# Side-chain substitutions in a nanobody against a cupin protein

The starting design is a nanobody (VHH) that sets all three of its binding loops, CDR1 to CDR3, against a cupin domain-containing protein from Actinomycetes. Every structure and outcome described here is a computational prediction, and none has been tested in the laboratory.

Target sequence: MSIPPEAAAHDLAPHPEGGWYRRTWTSPVVVDTPRGARPSATAILYLLDGVSARHRVASAEVWLWHSGSPVELTVDDVPVVLDAARPQQVVGAGVWQSARLLGPEPALVSCVVSPGFDFADFEMA

Starting nanobody: QLQLVESGGGLVQAGGSMRLSCAASRNIIDFIVGWHRQAPGKQRELVAKIFGEMIYYADSVKGRFTISRDNTKNTVYLQMNSLKVEDTAVYYCAAYSLSELERYWGQGTQVTVSS

Predicted structure:
Amino acid sequence: MSIPPEAAAHDLAPHPEGGWYRRTWTSPVVVDTPRGARPSATAILYLLDGVSARHRVASAEVWLWHSGSPVELTVDDVPVVLDAARPQQVVGAGVWQSARLLGPEPALVSCVVSPGFDFADFEMA
Amino acid sequence: QLQLVESGGGLVQAGGSMRLSCAASRNIIDFIVGWHRQAPGKQRELVAKIFGEMIYYADSVKGRFTISRDNTKNTVYLQMNSLKVEDTAVYYCAAYSLSELERYWGQGTQVTVSS
């Protein structure tokens, strides 16, 4: 497993969907959900150097594009391009999503999940 | 392309312990690996899963079961403590490859908990 220089620079680790991530924030506010208590939100720094495999999360997720190649984010089979002109996209709770790069440079994004991310809520296709 | 072989099942008294093993035919460090179970007449359910340091347990087994991995042996384990009759099921190992976008299943191992 070869770590991209950009991932090493940000101390990122592999994510189960693909790409590289680091948890940057866990909200101290706790909310109840049907699947148990969760932080009200969590945030990660995420580097996409290939594909984010088809997956879903039981909470809503916001993608926030920062730099690098544009990202094609597919939400329930509908593609959206994330770039400087359109840097944000919400993926609703339980909605299947995937992503790929539209250029040669890795893309740096943030992902915010609310209620906060828990591996229990994460499912690969 | 990937073979998973479960072992360690059998008959055990309620309150007892048992350890299941899932041996993979190749390196699974970048796989999401989980244990599922299916009791007679019931749907197959996820019991536990692991990816790197991320671990999930179903509420029904939390505090009693522990999933772990030994990457040098390409093996994932399920340690089952304080077993109950309702834990009786066929236990299946499953692995999902991010690079191949494929899911693989083992053949299953029977666990029977007697009262």

Residues are numbered sequentially along each chain, without an antibody numbering scheme. The nanobody mainly covers two stretches of the target, Pro14 to Tyr21 and Phe119 to Met124. In CDR1, Ile32 bridges them by touching target Pro16 and Met124. In CDR2, Lys49 hydrogen-bonds to the backbone of target Phe119 and Phe122, and Phe51 lies against target Pro14, His15 and Pro16. Nearby, Met54 reaches target Pro16, Tyr21 and Phe119, while Tyr56 rests on target Ala120.

From CDR3, Tyr96 meets target Met124, Leu98 covers target Pro16 and Glu17, and Leu101 touches target Ala53. Arg103 adds a hydrogen bond to the target backbone at Met124. Each step alters the running best, which at first is this design.

## Aromatic side chains at the interface

Step 1 makes the substitution Y96F in CDR3, and predicted binding is greatly reduced. Tyr96 sits against target Met124, whereas the phenylalanine variant cannot be placed reliably on the target. Only a hydroxyl is removed, which suggests that it matters, perhaps in positioning the loop, although it has no evident hydrogen bond to the target.

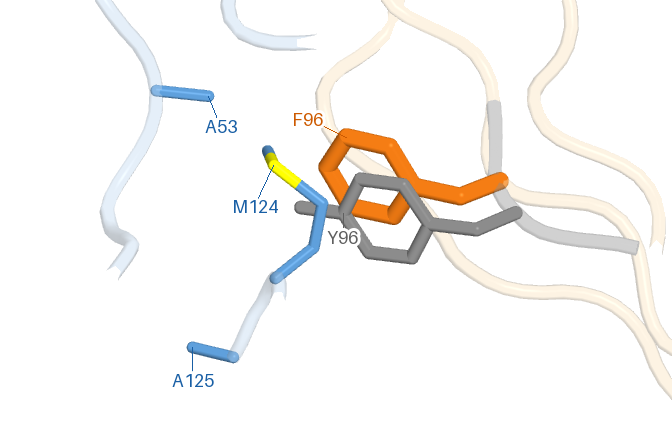
Y96F near target Ala53, Met124 and Ala125, with the old side chain in gray, the new one in orange and target residues in blue. Throughout, dashed lines are the polar contacts of just the one model drawn; some don't hold up in repeat predictions, and the text doesn't count them.

Step 2 adds a hydroxyl in CDR2 with F51Y, and the variant is predicted to bind far worse. Phe51 lies along target Pro14, His15 and Pro16, a natural match because aromatic rings stack well on proline. Tyrosine leaves the binding pose uncertain, possibly because its hydroxyl finds neither room nor a partner.

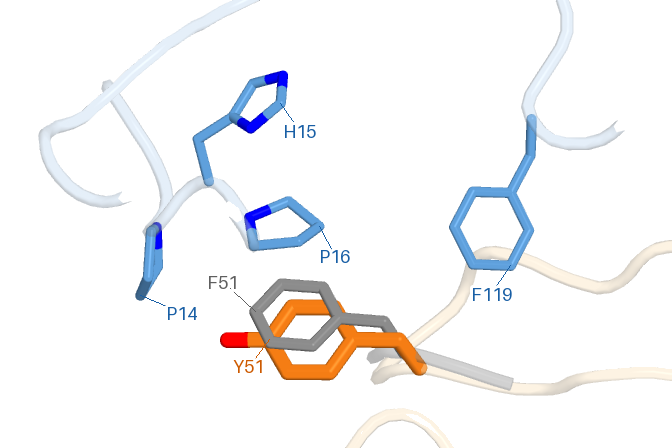
F51Y beside target Pro14, His15, Pro16 and Phe119.

## The CDR3 leucines

In step 3, L98M/L101I sharply reduces predicted binding. Leu98 touches target Pro16 and Glu17 and Leu101 touches target Ala53, but the variant yields no dependable complex for comparison. Both replacements are hydrophobic, so shape is a plausible cause, though neither can be blamed individually.

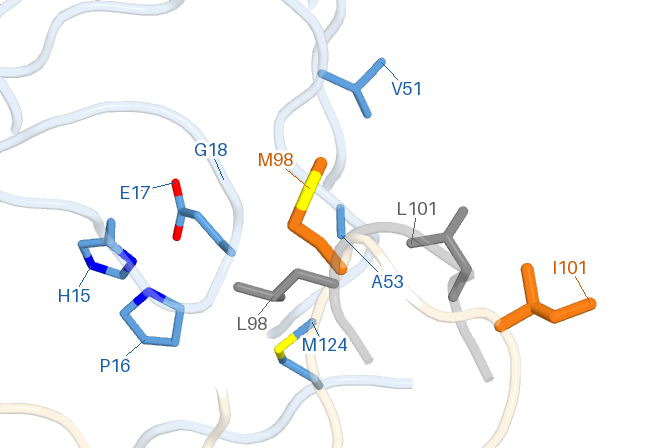
L98M/L101I with target Pro16, Glu17, Val51 and Ala53 among the surrounding residues.

Step 4 tries L98S alone, and predicted binding is improved. Serine keeps the contact with target Glu17 and gives up Pro16, while the nanobody's Leu101 loses touch with target Ala53. A small side chain may fit more easily than leucine beside this charged target loop, so a lost contact need not be a setback. L98S is carried forward.

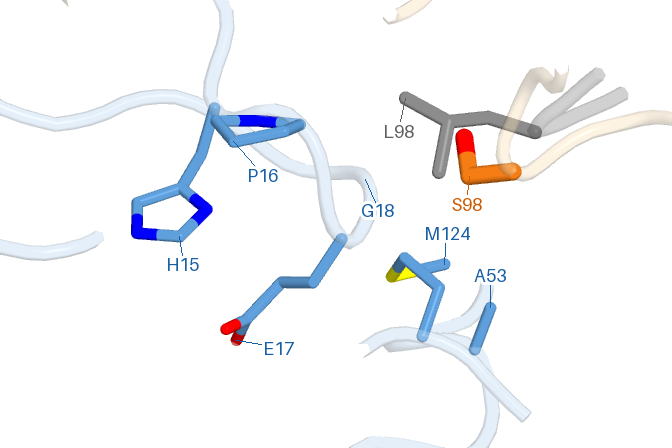
L98S beside the target stretch from His15 to Gly18.

## CDR2 between target Pro16 and Phe119

With M54S, step 5 is predicted to bind much worse than the running best. Met54 spans target Pro16, Tyr21 and Phe119, and with serine the nanobody has no well-defined placement. A short polar side chain probably cannot cover this cluster of rings.

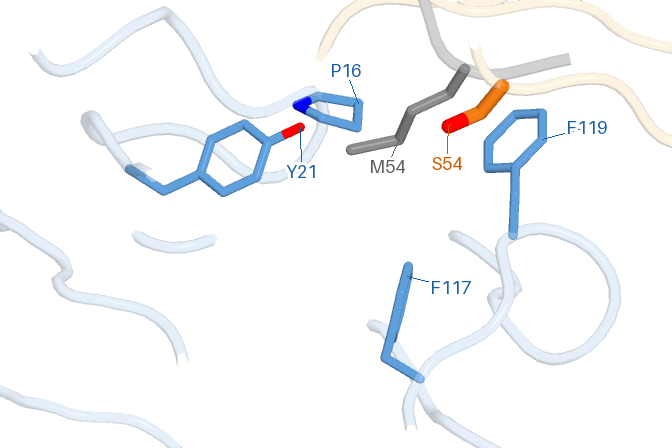
M54S facing target Pro16, Tyr21, Phe117 and Phe119.

Step 6, F51I, brings a large drop in predicted binding. The ring that covers target Pro14 to Pro16 is gone, and no trustworthy pose emerges. Isoleucine is also hydrophobic, so that property alone seems insufficient: its branched shape may be a poor substitute for a flat face.

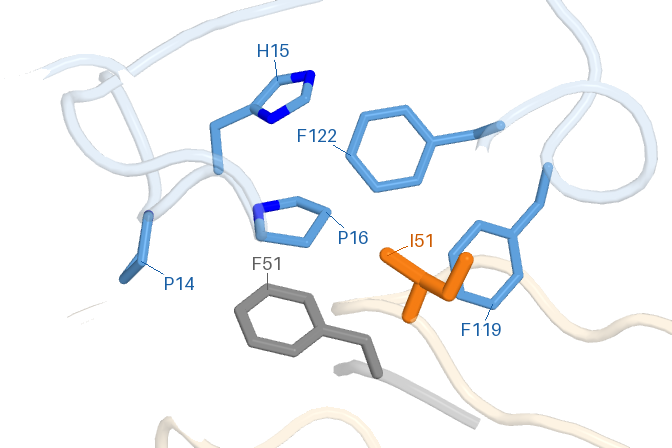
F51I laid onto the earlier design's pose, near target Pro14, His15, Pro16, Phe119 and Phe122.

Step 7 introduces M54F, and predicted binding falls steeply. An aromatic ring might seem to suit target Pro16, Tyr21 and Phe119, yet methionine's contacts there give way to an unresolved pose. Together with the serine result, this suggests a space that needs nonpolar filling but cannot take a broad, rigid ring.

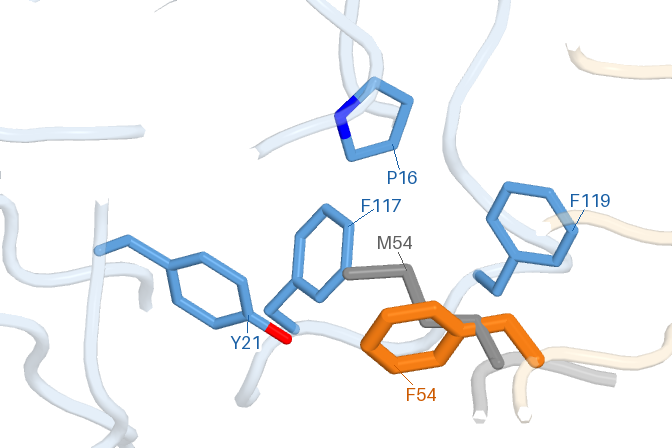
M54F among target Pro16, Tyr21, Phe117 and Phe119.

## CDR1 and CDR3 against the target's loops

Step 8 places D30T in CDR1 and leaves predicted binding essentially unchanged. Asp30 only grazes target Met1, while threonine settles against it, and the nanobody's Ile32 and Phe51 both gain contact with target Phe119. These additions bring no clear benefit, and the contacts do not explain why. Asp30 stays.

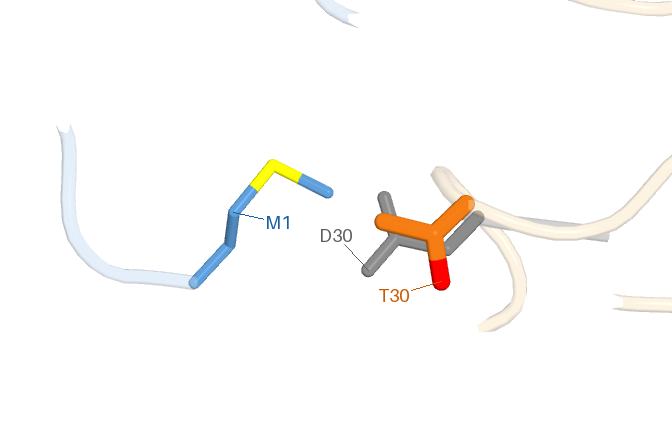
D30T next to target Met1.

Step 9 combines S98V/E102R in CDR3, and the variant is predicted to bind better. Valine keeps serine's contact with target Glu17 and extends to Gly18, and the nanobody's Leu101 returns to target Ala53. Valine may offer more surface than serine while remaining shorter than leucine or methionine. Position 102 makes no lasting contact before or after, but reversing its charge could still matter, so the credit belongs to the pair. Both join the running best.

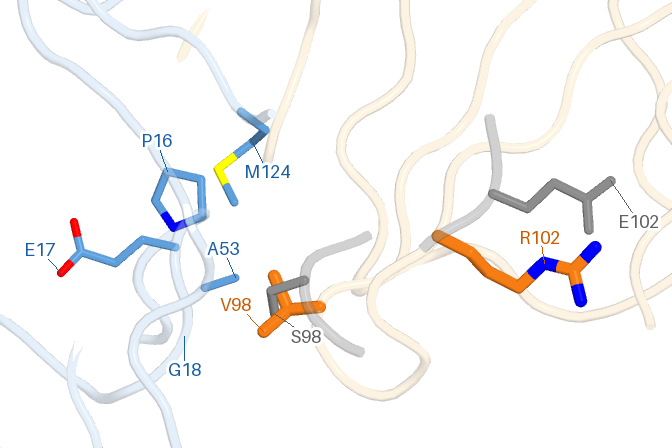
S98V/E102R with target Pro16, Glu17, Gly18, Ala53 and Met124.

## Along target Phe119 to Met124

K49I, the CDR2 substitution of step 10, greatly reduces predicted binding. Lys49 leans on target Phe119 and hydrogen-bonds to the backbone there and at Phe122. Isoleucine's side chain cannot donate such bonds, and the variant has no reliable pose. The lysine probably acts as an anchor, since directional bonds to a backbone help fix a binder's orientation.

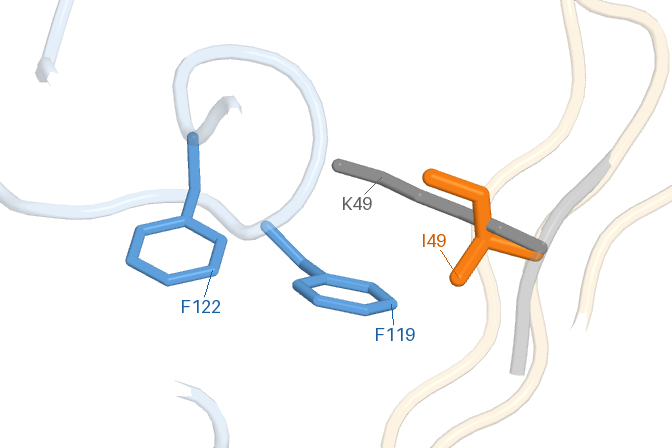
K49I laid onto the earlier design's pose, beside target Phe119 and Phe122.

Step 11 makes I32L in CDR1, which improves predicted binding. The side chain keeps target Met124 and trades Pro16 for Phe119. Elsewhere, the nanobody's Tyr56 also reaches target Phe119, and its Met54 leaves target Tyr21. Leucine is the same size as isoleucine but branches farther from the backbone, which may let it nestle better against the target's phenylalanine and methionine. I32L is kept.

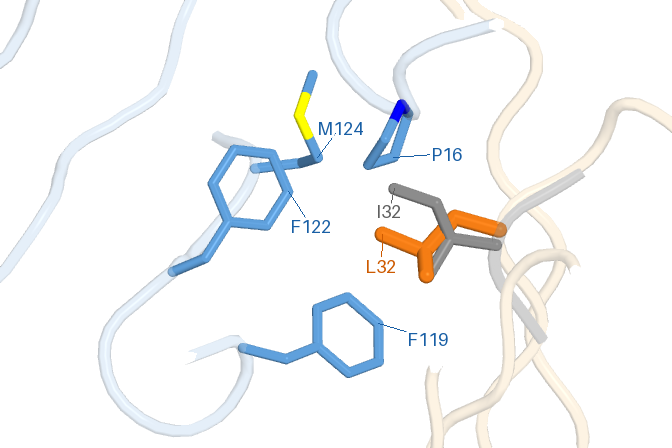
I32L among target Pro16, Phe119, Phe122 and Met124.

## CDR3 at target Ala53

After L101A in step 12, predicted binding is about the same. Leu101 touches target Ala53, whereas alanine has no consistent contact, and the nanobody's Val98 takes up the contact with Ala53. That handover may be why the larger side chain is dispensable here. The running best retains Leu101.

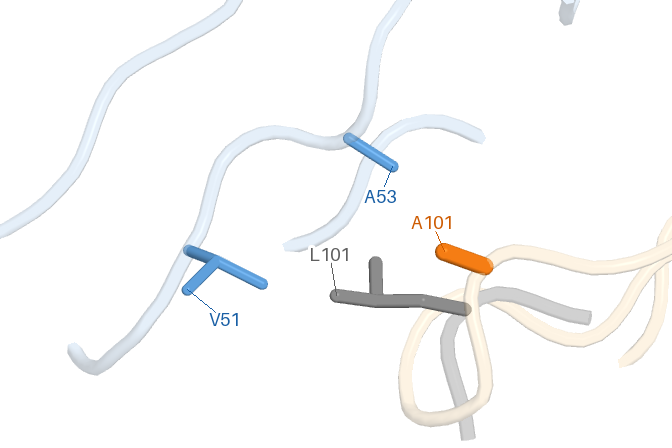
L101A near target Val51 and Ala53.

## The CDR2 face and the end of CDR3

Step 13 pairs I55V/Y56I in CDR2, and the result is predicted to bind far worse. Position 55 only brushes target Phe119 in either form, and Ile56 touches target Phe119 and Ala120 just as Tyr56 does. The contacts therefore do not account for the loss. Tyrosine's broad ring may cover this helical patch better, but the substitution at 55 could also disturb the loop.

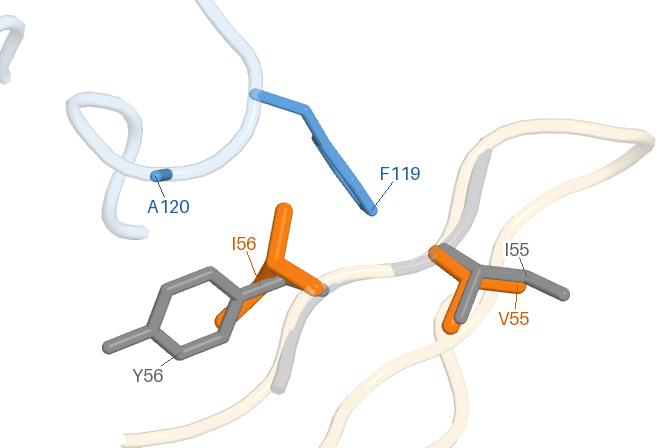
I55V/Y56I beside target Phe119 and Ala120.

Step 14 changes CDR2 and CDR3 with M54L/R103Y, and predicted binding holds level. Leucine keeps methionine's contact with target Phe119 but loses Pro16. Arg103 by now hydrogen-bonds to the backbone of target Met124 and Ala125, and tyrosine retains only the bond to Met124. Leucine seems close enough to methionine in size and character to be tolerated, although the two substitutions could offset each other. Neither is adopted.

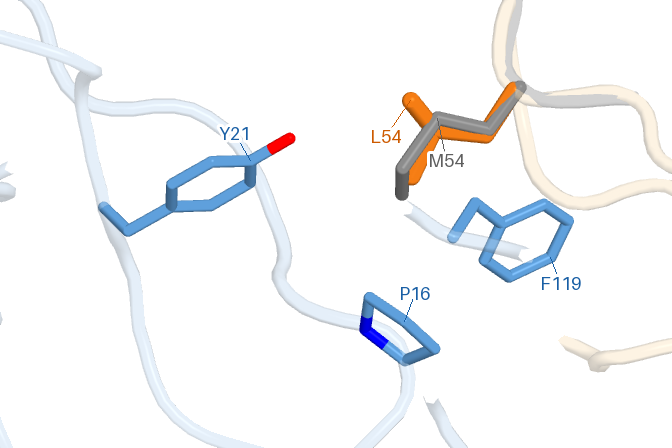
M54L facing target Pro16, Tyr21 and Phe119.

In step 15, F51L in CDR2 lowers predicted binding by a wide margin. Phenylalanine's contacts with target Pro14, His15 and Pro16 give way to an uncertain pose. Leucine fares like isoleucine, supporting the idea that a branched aliphatic group cannot stand in for the ring.

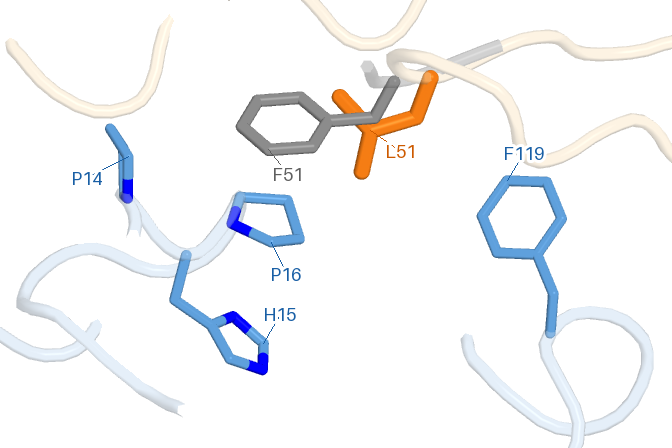
F51L near target Pro14, His15, Pro16 and Phe119.

Step 16 applies I50V/F51G to the same loop, and predicted binding is reduced. Position 50 stays at the fringe of target Phe119. Glycine gives up the ring's packing on target Pro14 to Pro16 and only skims Pro16 and Phe119, while the nanobody's Met54 picks up target Phe117. The loss is smaller than with tyrosine, isoleucine or leucine at 51. An empty space may be easier to accommodate than an ill-fitting side chain, though I50V may also contribute. The pair is set aside.

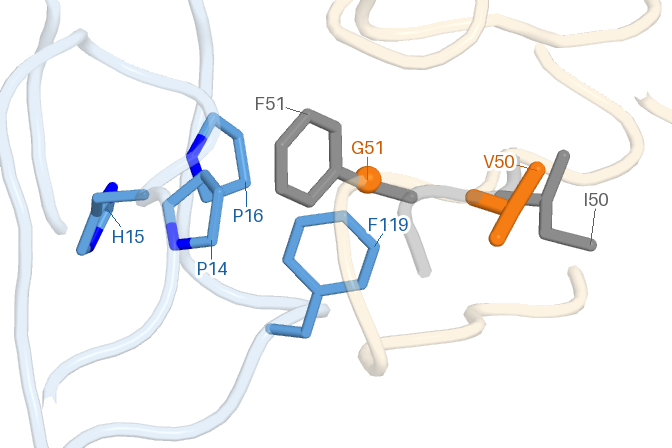
I50V/F51G with target Pro14, His15, Pro16 and Phe119.

## The interface as a whole

The best design overall comes from step 11. It differs from the start by I32L/L98V/E102R, is predicted to bind far better, and has a confidently modelled interface.

Final nanobody: QLQLVESGGGLVQAGGSMRLSCAASRNIIDFLVGWHRQAPGKQRELVAKIFGEMIYYADSVKGRFTISRDNTKNTVYLQMNSLKVEDTAVYYCAAYSVSELRRYWGQGTQVTVSS

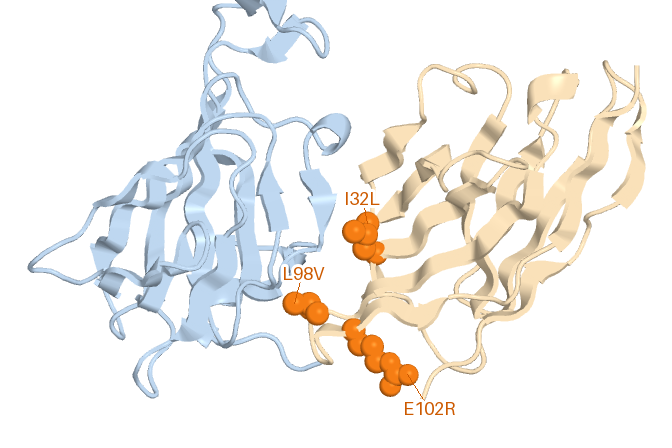
The final complex, with the target in pale blue, the nanobody in pale orange and the side chains that differ from the start as orange spheres.

Against this target, the predictions favor a binder built around CDR2. Lys49 bonds to the target backbone at Phe119 and Phe122, and Phe51 lays a plain aromatic ring on target Pro14 to Pro16. Position 54 is best served by a medium-sized nonpolar side chain, methionine or possibly leucine. The binder's Ile55 and Tyr56 are best kept together, as is Tyr96 against target Met124.

Around that core, the predictions favor leucine at 32, reaching target Phe119 and Met124, and a compact residue at 98 beside target Glu17, with Val98 plus Arg102 the best combination tried. Binder positions 30, 101 and 103 appear to allow some variation. The changes to avoid are replacing Phe51, removing the amine of Lys49 or the hydroxyl of Tyr96, putting serine or phenylalanine at 54, and probably placing a long side chain at 98.